Q: The target is the small ribosomal subunit protein uS15 from Neorickettsia, and the binder is a nanobody. Both are numbered straight along the chains shown.
Target: MVDEKAEVIKKFRTADNDTGSAFVQVALFTRRINNLTRHLQGFKKDYSSRLGLLKIISKRRRLLNYLAKNDCQGCKNLMEMLDIRK
Starting binder: QVQLVESGGGLVQAGGSLRLSCAVSGRTDELLAVGWFRQAPGKEREFVAGITLVTDKTYVADSAKGRFTISRDNAKNSVYLQMDSLKPEDTALYYCAAALVLNPYGFFEAGSYDYWGQGTQVTVSS

Here is the predicted structure of the unmutated complex.
């Protein structure tokens, strides 16, 4: 099944760009990471959500590695925009 | 599915101030950025200021730096553009825009924004 987020990026961009899809996914994962982190501060024994958080962090790290290889400056700028450290 | 309504425009003397508001409604949970653009007669839309909705980081165009401030009120789903020290050159139709994408290059370009308001006129007299 085609990634709906990739199709949205293609729709309002003039050219197909895999890095564009990765930028969007990093932003969405960052939002979810922030929300889950906040949740777990209040629900420390929610082990299911903790596992989910670790999986999303790993997925975002893979995307950031991809971006760093393919568009180093764009990756650096996105990390600054999203306050991503490390 | 997202609607943007601008308000706060008007006629003001040079050196004056205005505060533009952008009320964002609908499926706002999918939005990643809000930007203010302006268009003077015979010119293309240009970026004025923008804010990321993930981290509330703000950016202001060089022509407006130090004079304009963008901010956000999550409780009211509103984004504001405070415009101080207005100049006749700031006269334009000001648009609020929202994007599903946070692309570090496209953040500053009108073509990367999915939803647009109708615009609010700002006129600065000398």
């Amino acid at each position: 099944m085609v990634d709906e987020k990739a199709e949205v990026i293609k729709k309002f961009r003039t050219a197909d760009n895999d890095t564009g899809s990765a930028f969007v996914q990093v932003a969405l994962f960052t939002r979810r990471i922030n929300n889950l982190t906040r949740h777990l501060q209040g629900f420390k024994k929610d082990y299911s959500s903790r596992l989910g958080l670790l999986k999303i962090i790993s997925k975002r790290r893979r995307l950031l590695n991809y971006l760093a290889k393919n568009d180093c400056q764009g990756c650096k700028n996105l990390m600054e925009m999203l306050d991503i450290r490390k | 599915q997202v609607q943007l309504v601008e308000s706060g425009g008007g006629l003001v003397q040079a050196g004056g101030s205005l505060r533009l508001s952008c009320a964002v409604s609908g499926r706002t949970d999918e939005l990643l950025a809000v930007g203010w653009f302006r268009q003077a007669p015979g010119k293309e839309r240009e970026f004025v200021a923008g804010i990321t909705l993930v981290t509330d980081k703000t950016y202001v165009a060089d022509s407006a730096k130090g004079r304009f401030t963008i901010s956000r009120d999550n409780a009211k789903n509103s984004v504001y553009l405070q415009m101080d020290s207005l100049k006749p050159e700031d006269t334009a139709l000001y648009y609020c825009a929202a994007a599903l994408v946070l692309n570090p290059y496209g953040f500053f370009e009108a073509g990367s924004y999915d939803y647009w308001g109708q615009g609010t006129q700002v006129t600065v007299s000398s």
How does the starting design sit?

A: It lies mostly against target helices, and all three binding loops take part. In CDR1, the backbones of D29 and L31 hydrogen-bond to target R31, while L32 packs on target L28. In CDR2, V54 lies against target T30, R31 and L82; T55 hydrogen-bonds to the backbone of target M81 and packs on L82; K57 and Y59 also cover M81. In CDR3, V101 meets target F12 and V24, L102 meets A27, L78 and L82, and P104 meets F23, G74, N77 and L78. Y105 reaches target D71 and G74, and F107 rests on M81. These structures and rankings are computed, not measured, so every statement about binding is a prediction.

Q: Take the triple mutant L102→D/F107→I/F108→Y. In the starting design, L102 packs on target A27, L78 and L82, F107 packs on target M81, and F108 has no steady target contact. What happens?

A: The mutant is inferior by the score, so the starting design stays the running best. The model gives no reliable placement for the new side chains. A likely factor is the acid at 102, which puts charge where leucine met hydrophobic target residues, but the three mutations are not separated.

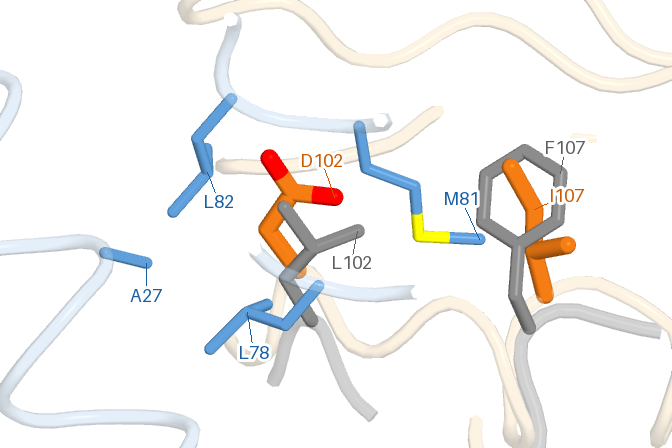
Close-up of L102→D and F107→I laid onto the earlier design's pose, with target A27, L78, M81 and L82; the old side chains are gray, the new ones orange and the target's residues blue. Dashes in these pictures mark polar contacts in a single prediction; the description keeps to bonds found in a majority of the models.

Q: Next is V101→I on the same starting design. V101 packs on target F12 and V24. Does the longer side chain matter?

A: By the score, the two are level, and the running best is unchanged. I101 keeps both contacts, while binder Y59 loses its packing on target M81. Isoleucine is as greasy as valine and only slightly larger, which probably explains the small effect.

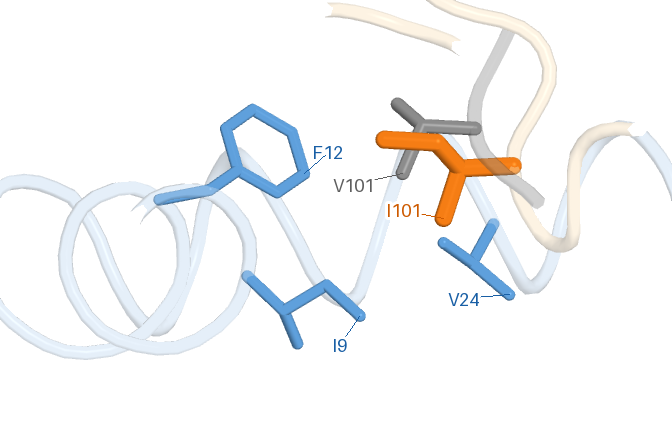
Close-up of V101→I beside target I9, F12 and V24.

Q: What about N103→D/P104→A? N103 only grazes target F23, whereas P104 packs on target F23, G74, N77 and L78.

A: Inferior by the score, and the running best stands. The new contacts cannot be read with confidence. Alanine offers less surface than proline to those four target residues, and aspartate adds a charge near F23; either could contribute, and the pair doesn't say which.

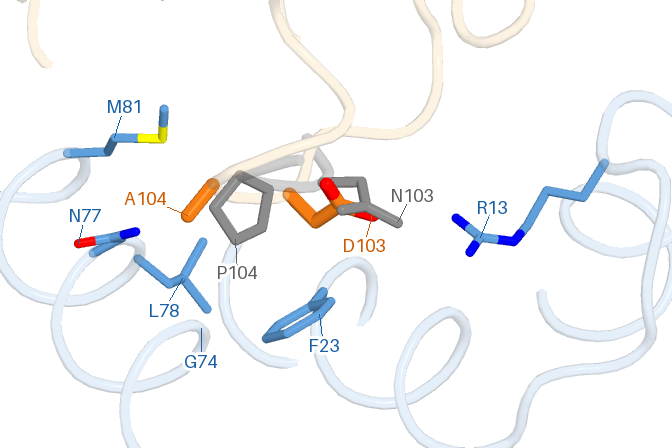
Close-up of N103→D and P104→A laid onto the earlier design's pose, with target R13, F23, G74, N77, L78 and M81.

Q: Now L102→D/N103→L, again on the starting design. L102 sits against target A27, L78 and L82, and N103 has its slight touch on target F23.

A: This mutant, too, is inferior by the score, and it is not carried forward. Its interface is not modelled dependably. Charge in place of a greasy side chain at 102 is again a plausible cause, although N103→L changes at the same time.

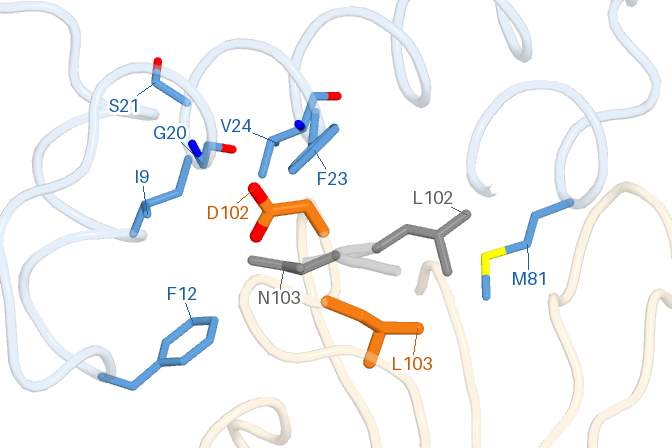
Close-up of L102→D and N103→L laid onto the earlier design's pose, with target I9, F12, G20, S21, F23, V24 and M81.

Q: Consider K57→L alone. K57 packs on target E80 and M81, one acidic and one hydrophobic.

A: The score places the mutant as inferior, leaving the running best in place. No trustworthy contacts emerge for L57. Leucine could still suit M81, but it gives up the positive charge that suits acidic E80, and that loss may be what counts.

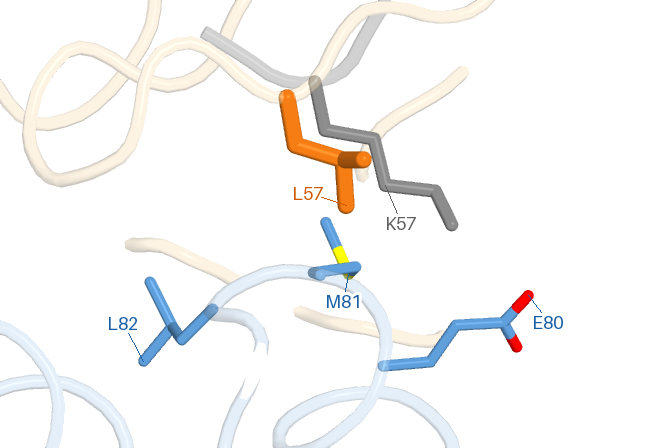
Close-up of K57→L near target E80, M81 and L82.

Q: Then Y105→H. Y105 hydrogen-bonds to target D71 and to the backbone of target G74, and packs on both residues.

A: Histidine is superior by the score, and Y105→H joins the running best. H105 keeps the hydrogen bond to D71 and packs on target D71, Q73 and G74, but the bond to G74's backbone is gone. Elsewhere, binder Q1 and L100 gain contacts with target E4, and E30 packs on target K5. Histidine is smaller than tyrosine yet still aromatic and polar, which may suit this spot beside an acid.

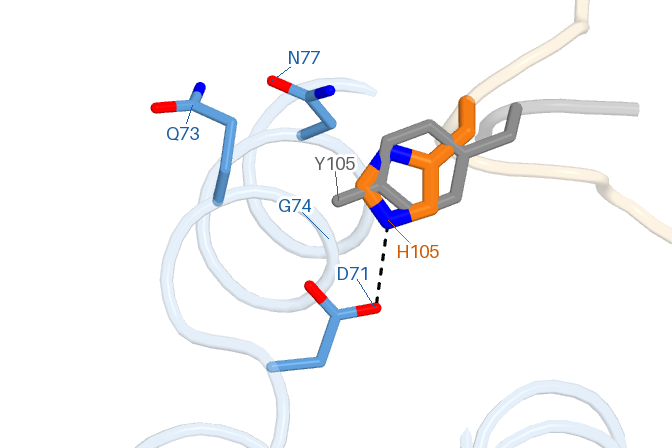
Close-up of Y105→H with target D71, Q73, G74 and N77.

Q: From that new running best, try L32→I/Y59→F/Y115→F. L32 lightly touches target A27, L28 and R31, Y59 lightly touches target E80 and M81, and Y115 hydrogen-bonds to target E4.

A: It is far inferior by the score, so none of the three mutations is kept. The model doesn't settle on dependable new contacts. Both tyrosine changes remove a hydroxyl, and phenylalanine at 115 cannot replace the side-chain hydrogen bond to E4; still, the trio doesn't show which mutation does the damage.

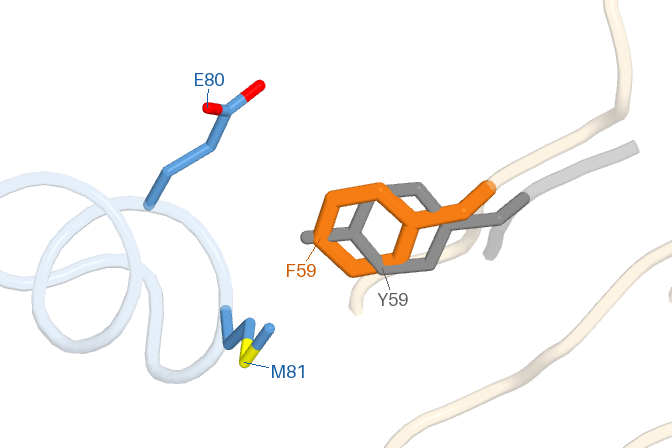
Close-up of Y59→F near target E80 and M81.

Q: F107→S is a single mutation. F107 packs on target M81. Can a small polar residue stand in?

A: Not on this prediction: the mutant is inferior by the score, and the running best keeps F107. S107 has no clear modelled contact. Serine is much smaller and more polar than phenylalanine, so it probably covers M81 poorly.

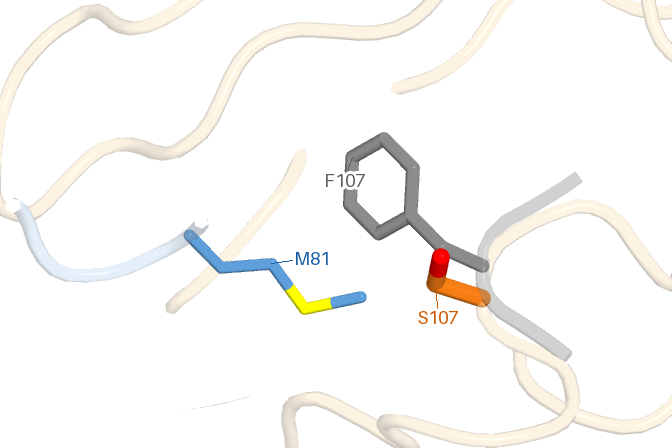
Close-up of F107→S beside target M81.

Q: Next, T52→I/N103→T. In the running best, both T52 and N103 make only faint contact with target M81.

A: Together they are superior by the score, and both enter the running best. I52 now packs on M81, and T103 packs on target F23. Binder L32 gains packing on target L28 and R31, while V54 loses L82 and P104's backbone loses its hydrogen bond to N77. The greasier I52 plausibly suits M81, but the pair doesn't reveal how much each mutation adds.

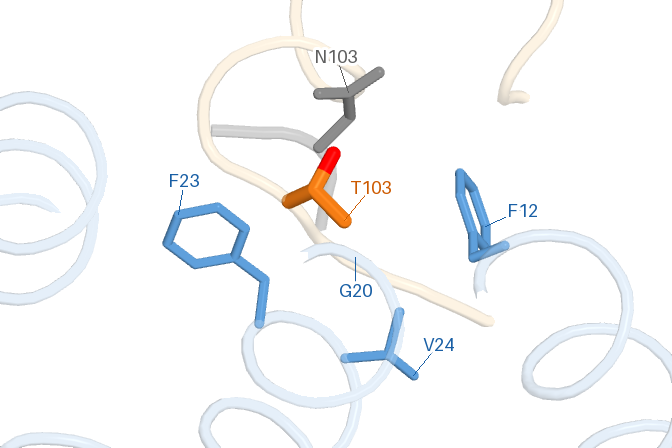
Close-up of N103→T with target F12, G20, F23 and V24.

Q: Position 101 returns with V101→T. V101 now packs on target V8, F12 and V24.

A: Threonine is superior by the score, so the running best takes it on. That is surprising, because T101 keeps only V24 among those three. Binder V54 regains packing on target L82, but the contacts as a whole don't explain the gain.

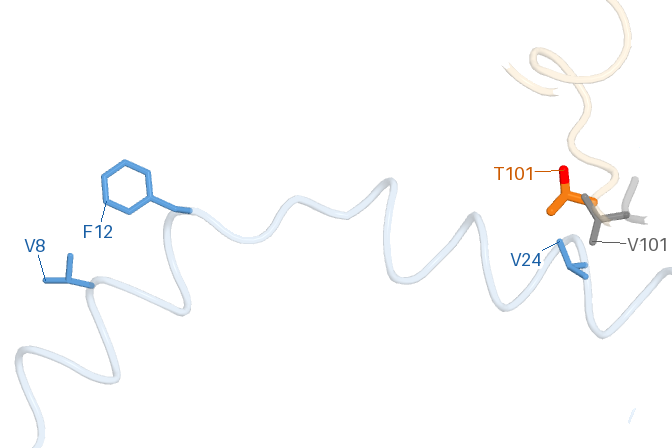
Close-up of V101→T with target V8, F12 and V24.

Q: T55→S is a slight trim. T55 hydrogen-bonds to the backbone of target M81 and packs on target L82.

A: The mutant comes out level by the score, and T55 stays in the running best. S55 keeps both interactions, consistent with serine and threonine sharing a hydroxyl. Binder K57 loses its contacts with target E80, M81 and D83, yet the ranking hardly moves.

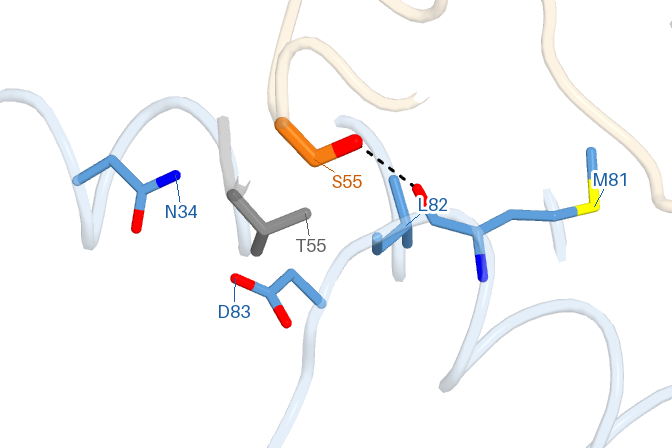
Close-up of T55→S with target N34, M81, L82 and D83.

Q: Now the triple D29→S/A33→S/T101→V. D29's backbone hydrogen-bonds to target R31, A33 has no steady target contact, and T101 packs on target V24.

A: By the score this mutant is inferior, and the running best is retained. S29 keeps the backbone bond, S33 still has no steady contact, and V101 regains target V8 and F12 alongside V24. Binder L102 loses its packing on target L78. That loss may matter, but the three mutations are not isolated; extra contacts at 101 evidently don't rescue the set.

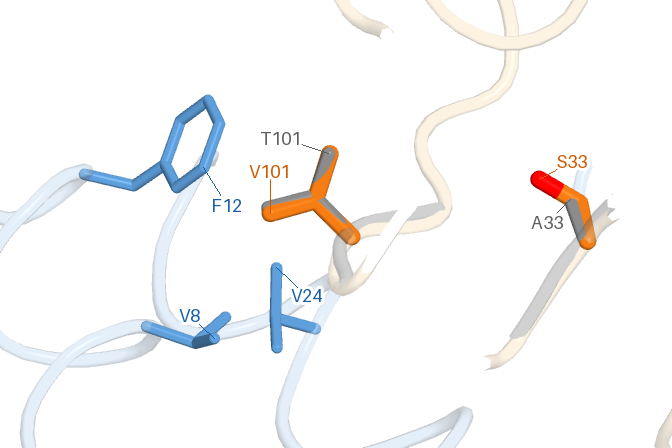
Close-up of A33→S and T101→V, with the old binder laid onto the new pose, near target V8, F12 and V24.

Q: And L31→V/Y59→F? L31's backbone hydrogen-bonds to target R31, and Y59 packs on target M81.

A: Far inferior by the score; the running best is untouched. V31 only brushes R31, and its backbone bond is gone, while F59 still packs on M81. Binder L102 also loses target L78, despite new contacts from V54 to N34 and K57 to E80. The missing bond to R31 is one likely cost, and the missing hydroxyl at 59 may be another.

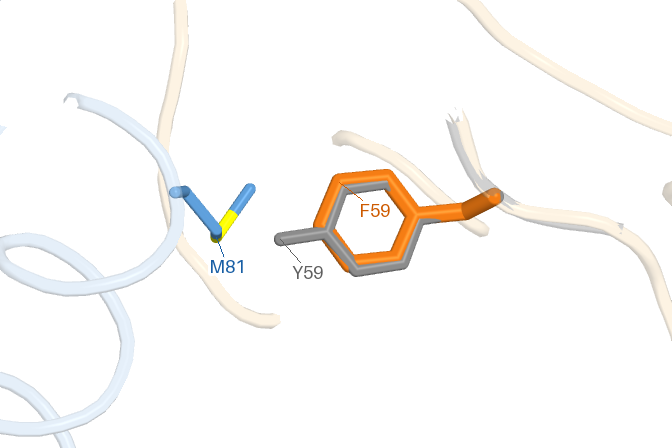
Close-up of Y59→F, with the old binder laid onto the new pose, beside target M81.

Q: Try D29→F/I52→V/T103→N. D29's backbone bonds to target R31, I52 packs on target M81, and T103 packs on target F23.

A: The result is level by the score, so the running best keeps D29, I52 and T103. F29 retains the backbone bond, V52 still packs on M81, and N103 merely skims F23. Binder H105 regains its hydrogen bond to, and packing on, target D71. Because position 29 bonds through its backbone, a changed side chain need not break that link.

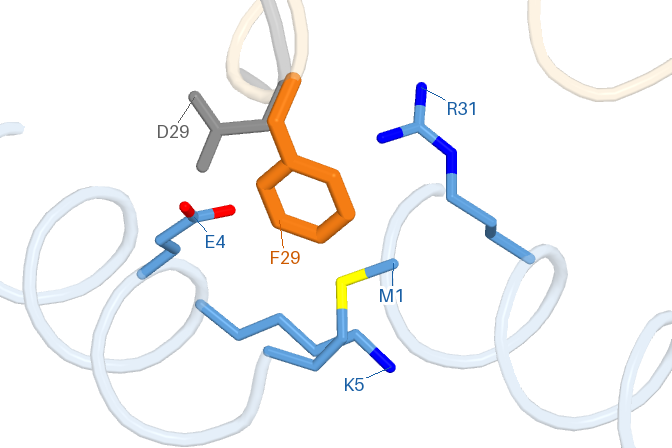
Close-up of D29→F, with the old binder laid onto the new pose, near target M1, E4, K5 and R31.

Q: I52→V/T103→N appears again, now with G106→R and with D29 left alone. I52 packs on target M81, T103 on target F23, and G106 has no steady target contact.

A: This combination is superior by the score, and all three mutations become part of the running best. V52 holds M81 and N103 packs on F23, while R106 makes no steady contact. Binder L102 gains M81, and H105 gains F23 and a hydrogen bond to D71; L32 loses L28, and K57 loses E80 and M81. The firmer seat of H105 may help, but nothing shows directly what R106 contributes.

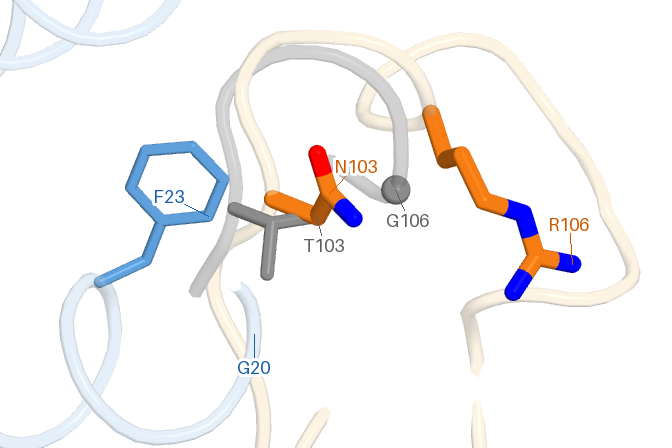
Close-up of T103→N and G106→R with target G20 and F23.

Q: With D71 acidic, consider H105→R. H105 packs on target F23, D71 and G74 and hydrogen-bonds to D71.

A: Arginine is inferior by the score, so histidine remains in the running best. R105 forms a salt bridge with D71 but no longer packs on F23 or G74. The charge pairing apparently doesn't repay the lost aromatic packing.

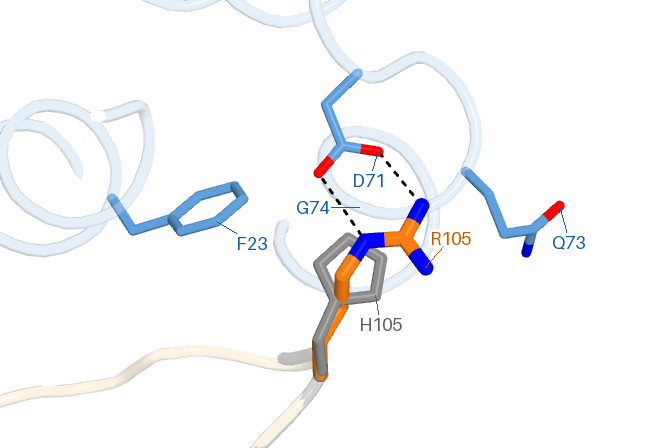
Close-up of H105→R with target F23, D71, Q73 and G74.

Q: And L32→F? L32 packs on target V24 and A27.

A: The larger ring is inferior by the score, and L32 stays. F32 packs on target A27, L28 and R31 but loses V24. Phenylalanine's extra bulk may fit less well here, even though it touches more of the helix.

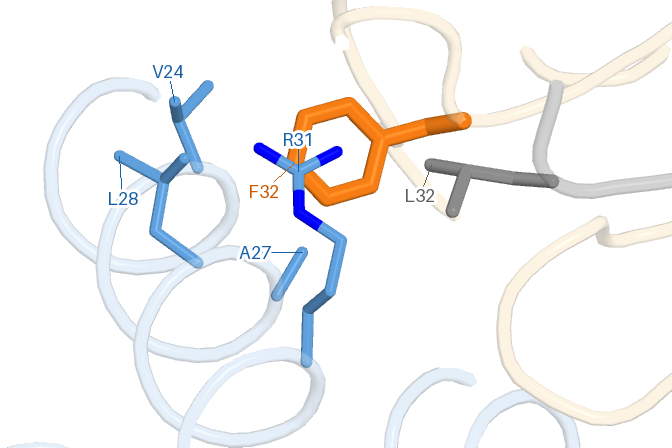
Close-up of L32→F with target V24, A27, L28 and R31.

Q: Which design stands as the overall best?

A: It is the one carrying T52→V, V101→T, Y105→H and G106→R relative to the start, and it is far superior to the start by the score. Its interface is modelled with confidence.
Final binder: QVQLVESGGGLVQAGGSLRLSCAVSGRTDELLAVGWFRQAPGKEREFVAGIVLVTDKTYVADSAKGRFTISRDNAKNSVYLQMDSLKPEDTALYYCAAALTLNPHRFFEAGSYDYWGQGTQVTVSS

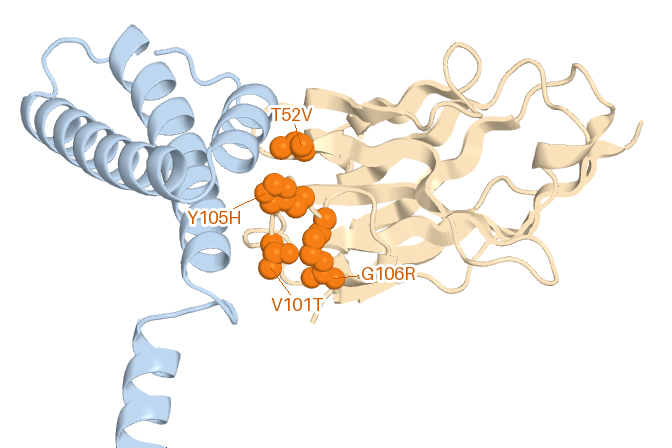
The whole final complex, with the target pale blue, the binder pale orange, and the side chains that differ from the start as orange spheres.

Q: So what does this target want from a binder?

A: The predictions favor a greasy surface over the helices, with a few well-placed polar contacts at its edge. L102 should stay hydrophobic against target L78, M81 and L82: both mutants with aspartate there are inferior, though each carries other changes. F107 favors a large aromatic over M81, since serine alone is inferior. P104 covers F23, G74, N77 and L78, and its one replacement, alanine, fails alongside another mutation.

Position 105 favors histidine, which combines aromatic packing with a hydrogen bond to target D71; tyrosine ranks lower, and arginine's charge alone is not enough. At 101, threonine outranks valine even with fewer contacts, so more packing is not always better. Position 52 favors a branched greasy residue on M81, while 103 accepts threonine or asparagine near F23; these readings come from combined mutations.

In CDR1, L32 favors leucine over phenylalanine, and the backbone bonds from 29 and 31 to target R31 look worth preserving. In CDR2, a small hydroxyl residue at 55 serves M81's backbone, with threonine and serine level. Y59 is best left alone, because both mutants with phenylalanine there are far inferior, though neither isolates it. K57→L is inferior, yet K57's own contacts come and go without a clear penalty, so its role remains uncertain.

What to avoid, then, is acid in the greasy center, a small polar residue at 107, and trading the fit at 105 for charge alone.